A phenylalanine set between a glycine and a proline, in a loop of the type III secretion chaperone SpaK from Betaproteobacteria, marked the site at which this nanobody was aimed. All structures and outcomes here were computed, and none was measured in an experiment.

SpaK sequence: MDMQNLDIATLVKAALQHLGFPGGPVKDIDGHSTICFNFDDAPSIYLVKDEYSVWLWSRISEFNESAMAQYGNDLLTHLMEPQAYLQMGQPILAERDGYLEYRGALHQDFLQSPESFGFSLQSFFNSMSDAHEIVNR

Starting nanobody: QVQLQESGGGLVQAGGSLRLSCAASGTIISLMYMGWYRQAPGKERELVAGINSDGLRLYADSVKSRFTISRDNAKNTVYLQMNSLKPEDTAVYYCAASKSGKEEPTYWGQGTQVTVSS

Here is the predicted structure of the unmutated complex.
């Protein structure tokens, strides 16, 4: 897929409609590579298009090494579940700037239509929210 | 038919707060998307905050953590609590409603002016 020709604003608009919102607030962010979805009760989702894929990522907690001993097994079990809409089949967990980040690149097949992209955004939201609950219980 | 009536706008100093209300009639707001939009002179109308029928709330970056959308189903009214107001928030604020799956809101109020002075 040619990522330079992908109309990310249109796909994001359709994904918002999948979540039960009209069009959504894509306009101001279209001037740069990052789009942010801000929720009340869940971590924000950041969307970044690069030359190779569309990435979704969220900060699900502050990084705390001693706290990981409490939730590590549950989090690893969660990460082992297949997520076919992701390019690598599973999300990536990383520490950045003192935060635990939940990241995933979308599989190219899920960038082909507004419906598949909307499904991917909702799937990521659900999966990320589950991880957020595990690490903040 | 569906009618939306905004209230609560006015003149306020920067750093202040306002609470906008949108009273709805002719529909049940808990079955709909409800949203607040704003339009400053010479600019396009933009989403400020929205709440879907499931209660999920979404905010523009420019108002994140300062504004809160809420609804009172018993009063069939949606609210926008605006805190830490900035001169850049000066605009006409519109309440809007639609059923899910629409590209744009179907119903609009007449708007209420919010002016934030420095």
């Amino acid at each position: 897929m040619d990522m330079q020709n992908l109309d990310i604003a249109t796909l994001v608009k359709a994904a918002l409609q999948h979540l039960g919102f009209p069009g959504g607030p894509v306009k101001d962010i279209d001037g740069h590579s990052t789009i942010c979805f801000n929720f009340d009760d869940a971590p924000s989702i950041y969307l970044v298009k690069d030359e190779y894929s569309v990435w979704l990522w969220s900060r699900i907690s502050e990084f705390n090494e001693s706290a990981m001993a409490q939730y590590g097994n549950d989090l690893l079990t969660h990460l082992m579940e297949p997520q076919a809409y992701l390019q690598m089949g599973q999300p990536i967990l990383a520490e950045r700037d003192g935060y635990l980040e939940y990241r995933g690149a979308l599989h190219q097949d899920f960038l082909q239509s507004p419906e598949s992209f909307g499904f991917s955004l909702q799937s990521f939201f659900n999966s990320m929210s589950d991880a957020h609950e595990i690490v903040n219980r | 038919q569906v009618q939306l009536q905004e209230s609560g706008g006015g003149l306020v100093q920067a750093g202040g707060s306002l609470r906008l209300s949108c009273a709805a009639s002719g529909t049940i707001i808990s079955l709909m998307y409800m949203g607040w939009y704003r339009q400053a002179p010479g600019k396009e109308r933009e989403l400020v905050a929205g709440i879907n029928s499931d209660g999920l709330r979404l905010y523009a970056d420019s108002v994140k953590s300062r504004f809160t959308i809420s609804r009172d189903n018993a009063k069939n009214t949606v609210y926008l609590q605006m805190n830490s107001l900035k001169p850049e928030d000066t605009a006409v604020y519109y309440c809007a409603a639609s059923k899910s799956g629409k590209e744009e809101p179907t119903y609009w109020g007449q708007g209420t002016q919010v002016t934030v002075s420095s």

In the starting model, the nanobody's second binding loop (CDR2) covered SpaK Phe21 and Phe39 and ran alongside Asn38 and Asp40. CDR1 touched SpaK Phe21 and Pro22, while CDR3 reached Lys13, Gln17, Pro22 and Gly23. All changes were made in the nanobody.

## Round 1: positions 52 and 58

The first changes were p.Asn52Ile and p.Leu58Met. Asn52 had hydrogen-bonded to the backbone of SpaK Leu19 and leaned on Phe21, and Leu58 had rested against SpaK Phe21 and Phe39. The pair was predicted to weaken binding greatly and was dropped. No reliable pose emerged, perhaps partly because an isoleucine side chain cannot form that hydrogen bond.

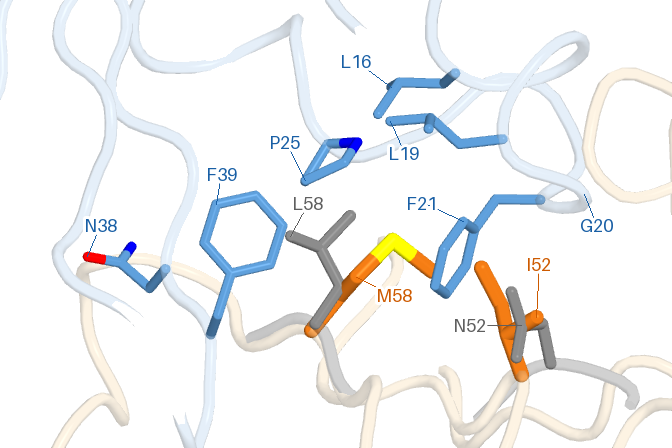
Changes p.Asn52Ile and p.Leu58Met on the earlier pose, with old side chains gray, new ones orange, and SpaK residues, including Leu19, Phe21 and Phe39, blue. Each close-up shows one of several predicted models, with close polar atoms joined by dashes; some don't hold up in repeat predictions, and the text doesn't count them.

## Round 2: positions 57 and 99

Next came p.Arg57Lys and p.Lys99Arg. Arg57 had formed a salt bridge with SpaK Asp40, whereas Lys99 had no steady partner. These changes were predicted to strengthen binding, and both were kept. Lys57 preserved the salt bridge and Arg99 stayed unengaged, so the contacts did not explain the gain.

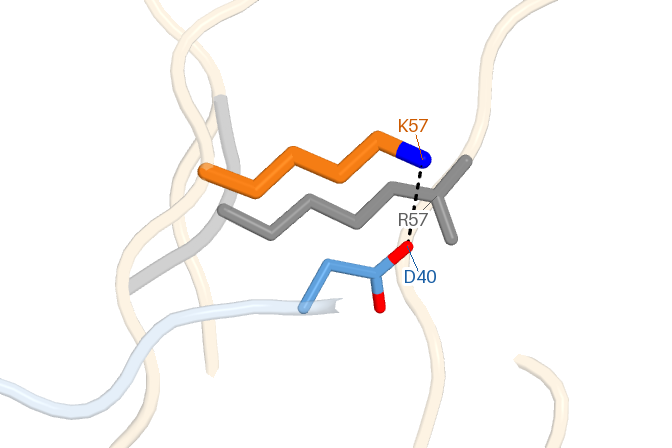
Change p.Arg57Lys beside SpaK Asp40.

## Round 3: positions 58 and 101

Here p.Leu58Asn replaced the leucine on SpaK Phe21 and Phe39, and p.Gly101Gln replaced a glycine grazing SpaK Gln17. Predicted binding weakened sharply, and neither was retained. The nanobody could not be placed with confidence. A polar amide may have been a poor partner for aromatic rings.

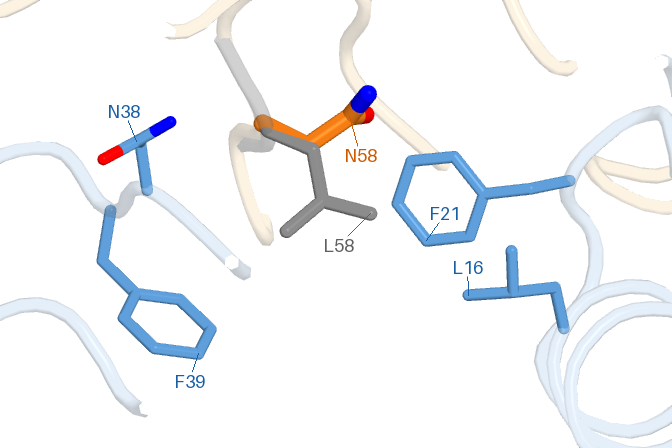
Change p.Leu58Asn on the earlier pose, near SpaK Phe21 and Phe39.

## Round 4: positions 58 and 103

The same phenylalanine-facing leucine underwent p.Leu58Tyr, together with p.Glu103Arg at a residue now only brushing SpaK Gln17 and Pro22 through Gly24. The variant was predicted to bind far more weakly than the best design so far and was discarded. Its pose was uncertain; either tyrosine's bulk or the charge reversal could have been responsible.

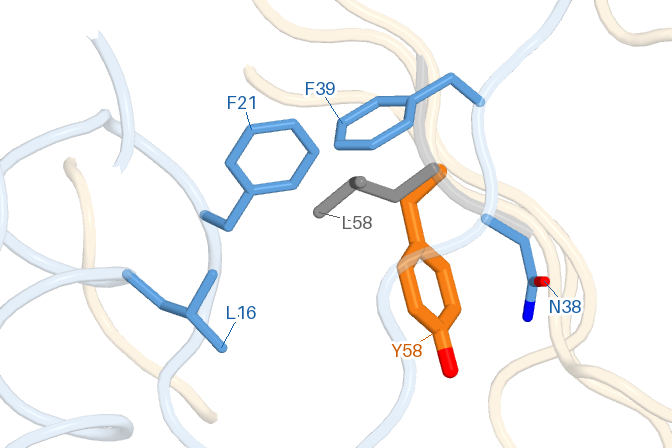
Change p.Leu58Tyr overlaid on the earlier pose by SpaK Phe21 and Phe39.

## Round 5: positions 52 and 58

Changes p.Asn52Ser and p.Leu58Phe altered the residues that had bonded to SpaK Leu19 and covered Phe21 and Phe39. A large predicted weakening ruled them out, and no dependable pose was found. Serine may have been too short to reach the backbone, or phenylalanine too large for leucine's space.

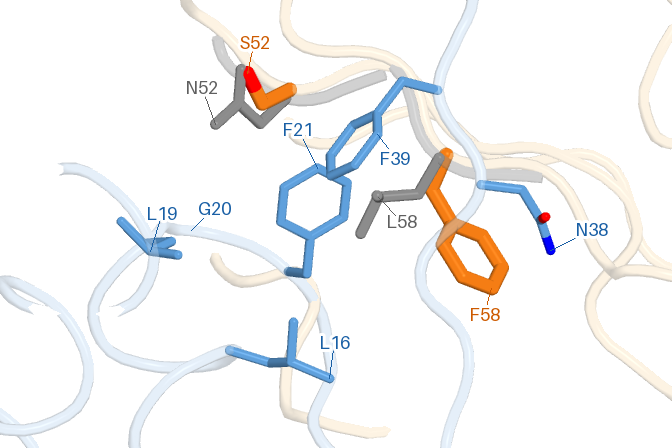
Changes p.Asn52Ser and p.Leu58Phe on the earlier pose, with SpaK Leu19, Phe21 and Phe39.

## Round 6: position 33

Alone, p.Tyr33Ser removed a CDR1 ring that had lain against SpaK Phe21 and Pro22. It was predicted to strengthen binding and was carried forward.

Ser33 sat against SpaK Gly20. Nanobody Tyr37 gained a hydrogen bond to the backbone of SpaK Pro22, and nanobody Leu47 and Leu56 reached SpaK Gly24 and Phe125, respectively, although nanobody Tyr59 lost its bond to SpaK Asp40. The smaller side chain probably let the target loop settle closer.

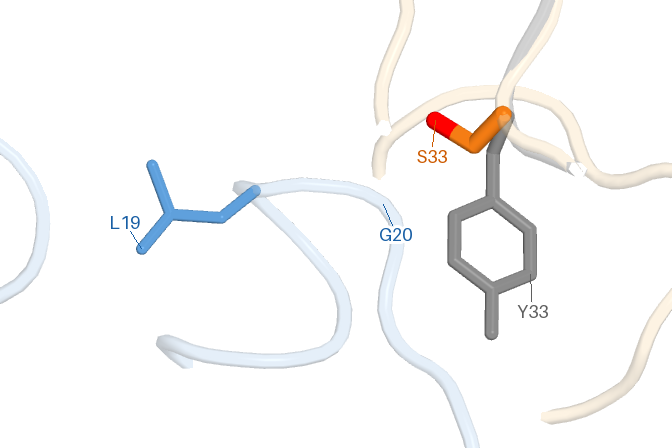
Change p.Tyr33Ser near SpaK Leu19 and Gly20, with the old nanobody laid onto the new pose.

## Round 7: positions 56 and 58

This round combined p.Leu56Ile and p.Leu58Tyr. Both leucines had touched SpaK Phe21 and Phe39, the first also reaching Phe125 and the second Phe37. The combination was predicted to weaken binding severely and was set aside. As in round 4, a variant with Tyr58 lacked a credible pose, which suggested crowding by the ring.

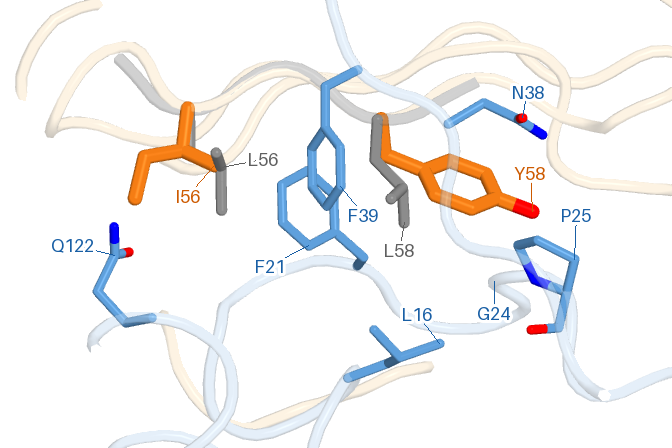
Changes p.Leu56Ile and p.Leu58Tyr on the earlier pose, among SpaK Phe21, Phe39 and Gln122.

## Round 8: positions 51 and 58

With p.Ile51Val and p.Leu58Pro, one residue skimming SpaK Phe21 and another nestled among Phe21, Phe37 and Phe39 were replaced. Modelled binding became much weaker, so both were abandoned. The placement was unresolved. Proline may have distorted the CDR2 backbone while covering less of the aromatic patch.

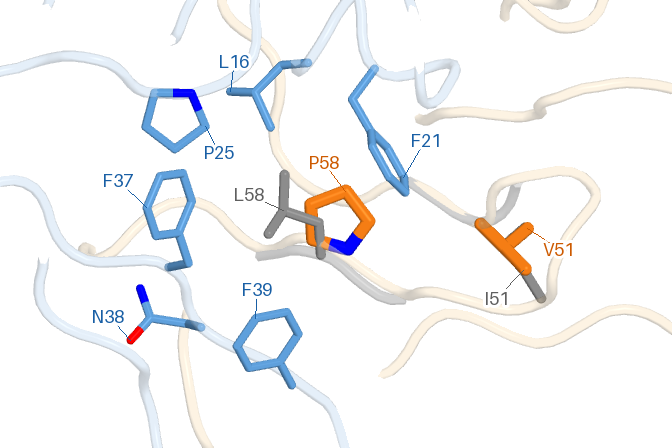
Changes p.Ile51Val and p.Leu58Pro on the earlier pose, near SpaK Phe21, Phe37 and Phe39.

## Round 9: positions 59 and 102

The changes were p.Tyr59Ile and p.Lys102Glu. Tyr59 had lain along SpaK Asn38 to Asp40, bonding to Asn38 through its backbone, and Lys102 had grazed SpaK Gln17 and Pro22. Predicted binding strengthened, making this the best design so far.

Ile59 kept the backbone-to-backbone bond, and Glu102 stayed peripheral. Nanobody Asn52 and Leu56 reached SpaK Gln122 and nanobody Leu47 met SpaK Phe21, while nanobody Lys57 lost its salt bridge. A small repositioning may have helped, but neither change could be credited alone.

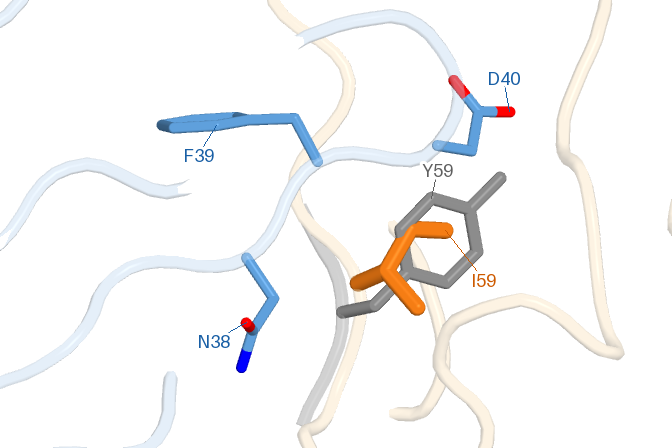
Change p.Tyr59Ile alongside SpaK Asn38, Phe39 and Asp40.

## Round 10: position 103

A single change, p.Glu103Trp, replaced a glutamate resting on SpaK Gln17. It was predicted to weaken binding and was not kept. Trp103 still met Gln17, and the nanobody framework gained contacts with SpaK Pro25 and Lys27, which left the loss unexplained.

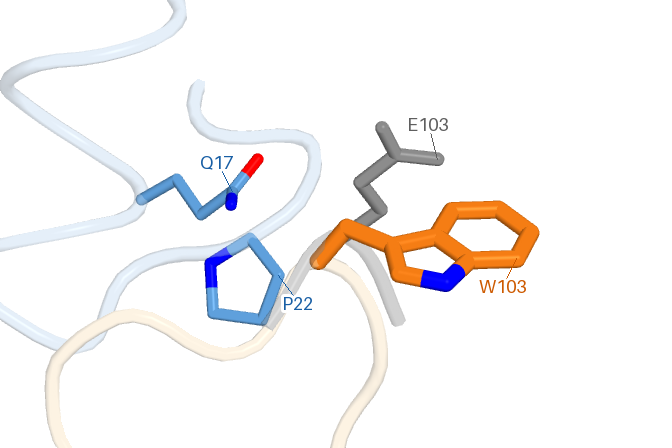
Change p.Glu103Trp near SpaK Gln17 and Pro22.

## Round 11: positions 33 and 105

Changes p.Ser33Arg and p.Pro105His affected the neighbours of SpaK Gly20 and Pro22, respectively. Predicted binding was essentially unchanged, and the earlier design stayed. Both contacts survived, and Arg33 bonded to the backbone of SpaK His18. Nanobody Ser100 lost its own bond to that backbone, and nanobody Leu47 and Ser98 lost packing, so gains and losses may have cancelled.

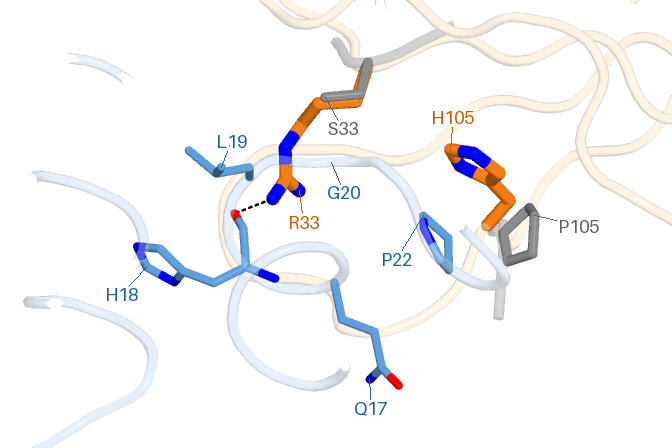
Changes p.Ser33Arg and p.Pro105His around SpaK His18, Gly20 and Pro22.

## Round 12: positions 56 and 99

In this round p.Leu56Val shortened a side chain spanning SpaK Phe21, Phe39, Gln122 and Phe125, and p.Arg99Trp replaced one just within reach of Gln17. They were predicted to weaken binding greatly and were rejected. No trustworthy pose remained; valine may have been too short to span the patch, though tryptophan could also have interfered.

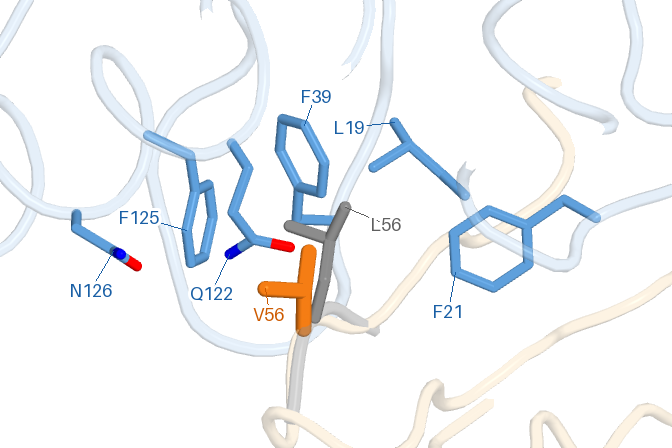
Change p.Leu56Val on the earlier pose, facing SpaK Phe21, Phe39, Gln122 and Phe125.

## Round 13: positions 52 and 59

Then came p.Asn52Asp and p.Ile59Val. Asn52 had bonded to SpaK Leu19 and Gln122 beside Phe21, and Ile59 had followed SpaK Asn38 to Asp40. Binding was predicted to be far weaker, with no settled pose, and the pair was dropped. Charged aspartate cannot donate a hydrogen bond to a backbone carbonyl, a plausible contributor.

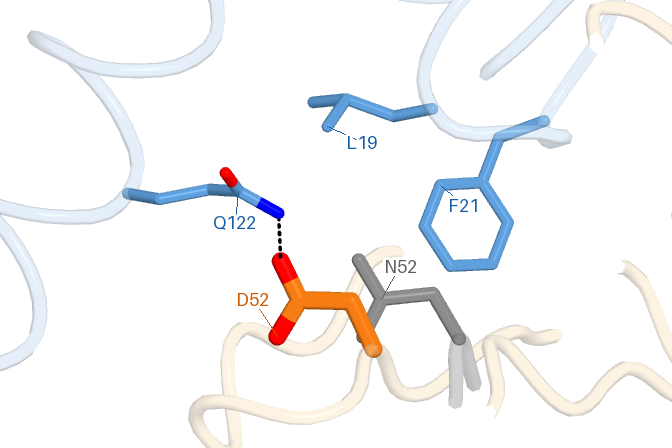
Change p.Asn52Asp with SpaK Leu19, Phe21 and Gln122.

## Round 14: positions 58 and 105

Change p.Leu58Ile, at the contact with SpaK Phe21 and Phe39, accompanied p.Pro105Val, at the contact with Pro22. A steep predicted weakening excluded both. Ile58 still touched the phenylalanines, but Val105 scarcely reached SpaK Pro22 and nanobody Ser100 lost a bond to SpaK His18. New contacts with SpaK Gly20, Pro25 and Lys27 apparently did not offset a looser CDR3 or isoleucine's different branching.

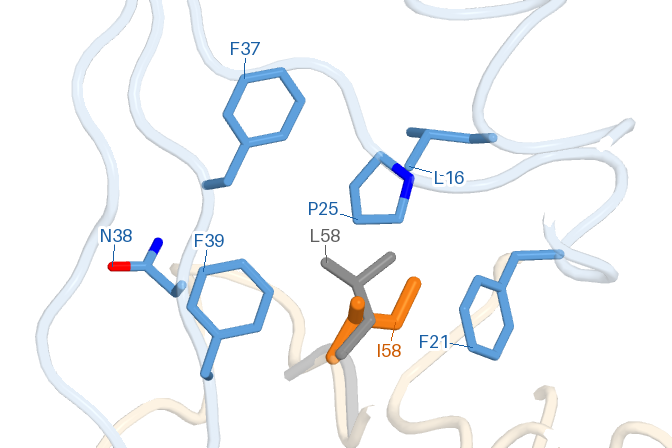
Change p.Leu58Ile among SpaK Phe21, Phe37 and Phe39.

## Round 15: positions 54 and 56

This variant carried p.Asp54Ala and p.Leu56Ile. Asp54 had lightly touched SpaK Gln122, and Leu56 had spanned SpaK Phe21, Phe39, Gln122 and Phe125. Together they were predicted to strengthen binding and were adopted.

Both positions kept their partners, while nanobody Leu47 left SpaK Phe21 and nanobody Asn52 lost its bond to SpaK Gln122, so the contacts offered no clear explanation. The tolerance of Ile56 here pointed to Tyr58 as the likelier problem in round 7.

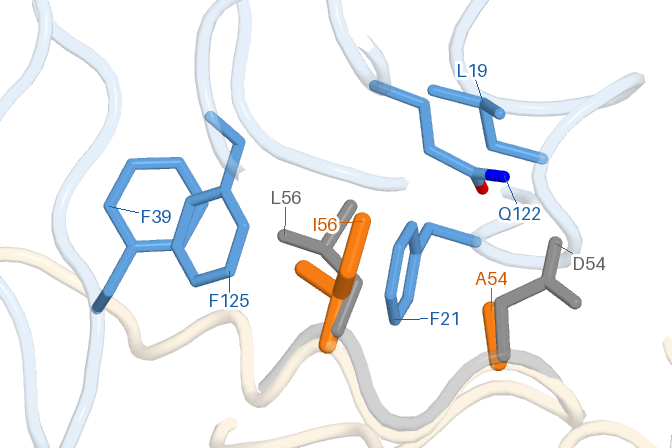
Changes p.Asp54Ala and p.Leu56Ile by SpaK Phe21, Phe39, Gln122 and Phe125.

## Round 16: positions 57 and 58

Adjacent residues underwent p.Lys57Asn and p.Leu58Asn. Lys57 had paired its backbone with SpaK Asp40 and formed a salt bridge with Asp41, while Leu58 had covered SpaK Phe21 and Phe39. Computed binding weakened drastically, and neither change stayed. No pose was convincing, plausibly because a charge pair and a hydrophobic contact were removed together.

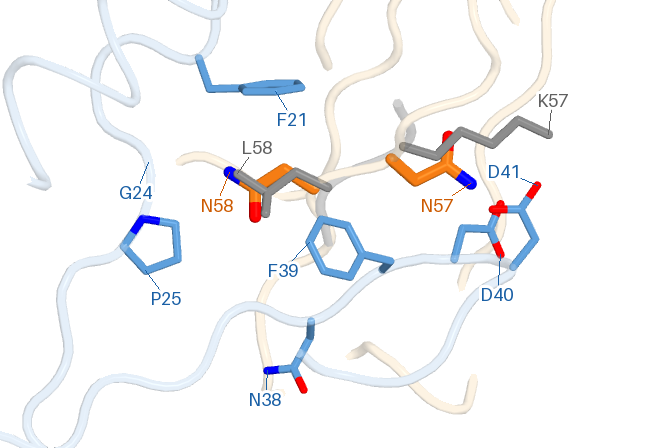
Changes p.Lys57Asn and p.Leu58Asn on the earlier pose, near SpaK Phe21, Phe39, Asp40 and Asp41.

## Round 17: positions 54 and 59

Changes p.Ala54Lys and p.Ile59Leu replaced an alanine grazing SpaK Gln122 and an isoleucine lying on SpaK Asn38 and Phe39. They were predicted to leave binding about the same and were not adopted. Lys54 rested on SpaK Gln122 and bonded to it through its backbone, and nanobody Asn52 regained its bond there. Leu59 kept the backbone pairing with SpaK Asn38. Why the added bonds brought no gain was unclear.

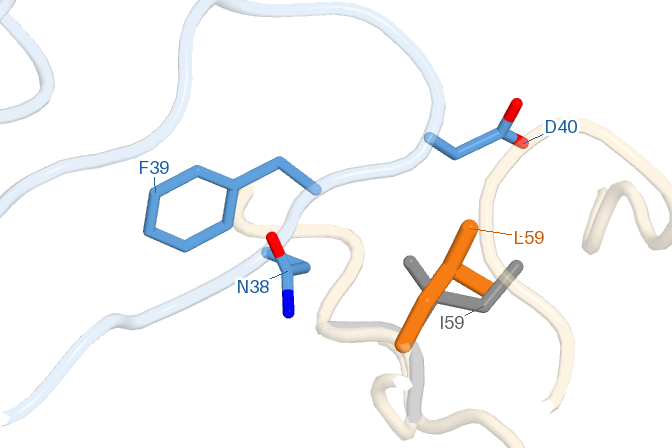
Change p.Ile59Leu alongside SpaK Asn38, Phe39 and Asp40.

## The final design

The best design came from round 15 and carried p.Tyr33Ser, p.Asp54Ala, p.Leu56Ile, p.Arg57Lys, p.Tyr59Ile, p.Lys99Arg and p.Lys102Glu. It was predicted to bind far more strongly than the starting nanobody, with a confidently modelled interface.

Final nanobody: QVQLQESGGGLVQAGGSLRLSCAASGTIISLMSMGWYRQAPGKERELVAGINSAGIKLIADSVKSRFTISRDNAKNTVYLQMNSLKPEDTAVYYCAASRSGEEEPTYWGQGTQVTVSS

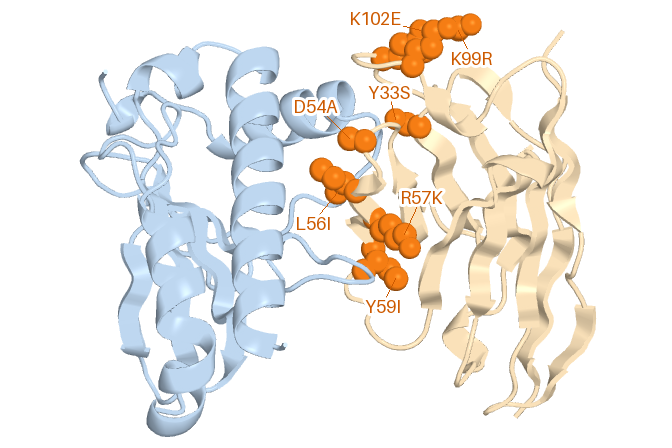
The final complex, with SpaK pale blue, the nanobody pale orange and side chains that differ from the start as orange spheres.

The predictions favored an interface carried by CDR2, with aliphatic side chains against SpaK Phe21, Phe39 and Phe125: isoleucine or leucine at nanobody position 56, and leucine at 58. They also favored asparagine at 52 for the SpaK Leu19 backbone, a positive charge at 57 near SpaK Asp40 and Asp41, and isoleucine or leucine at 59, its backbone paired with SpaK Asn38. At nanobody position 33, serine outperformed tyrosine, though arginine was tolerated in a paired change. CDR3 completed the interface along SpaK Gln17, His18 and Pro22.

The predictions argued most consistently against replacing nanobody Leu58 or Asn52. Every such variant fared far worse, even with a conservative substitution, although each carried a second change. Tryptophan at nanobody position 103 was disfavored on its own, and valine at 56, 59 or 105 appeared only in pairs predicted to weaken binding greatly.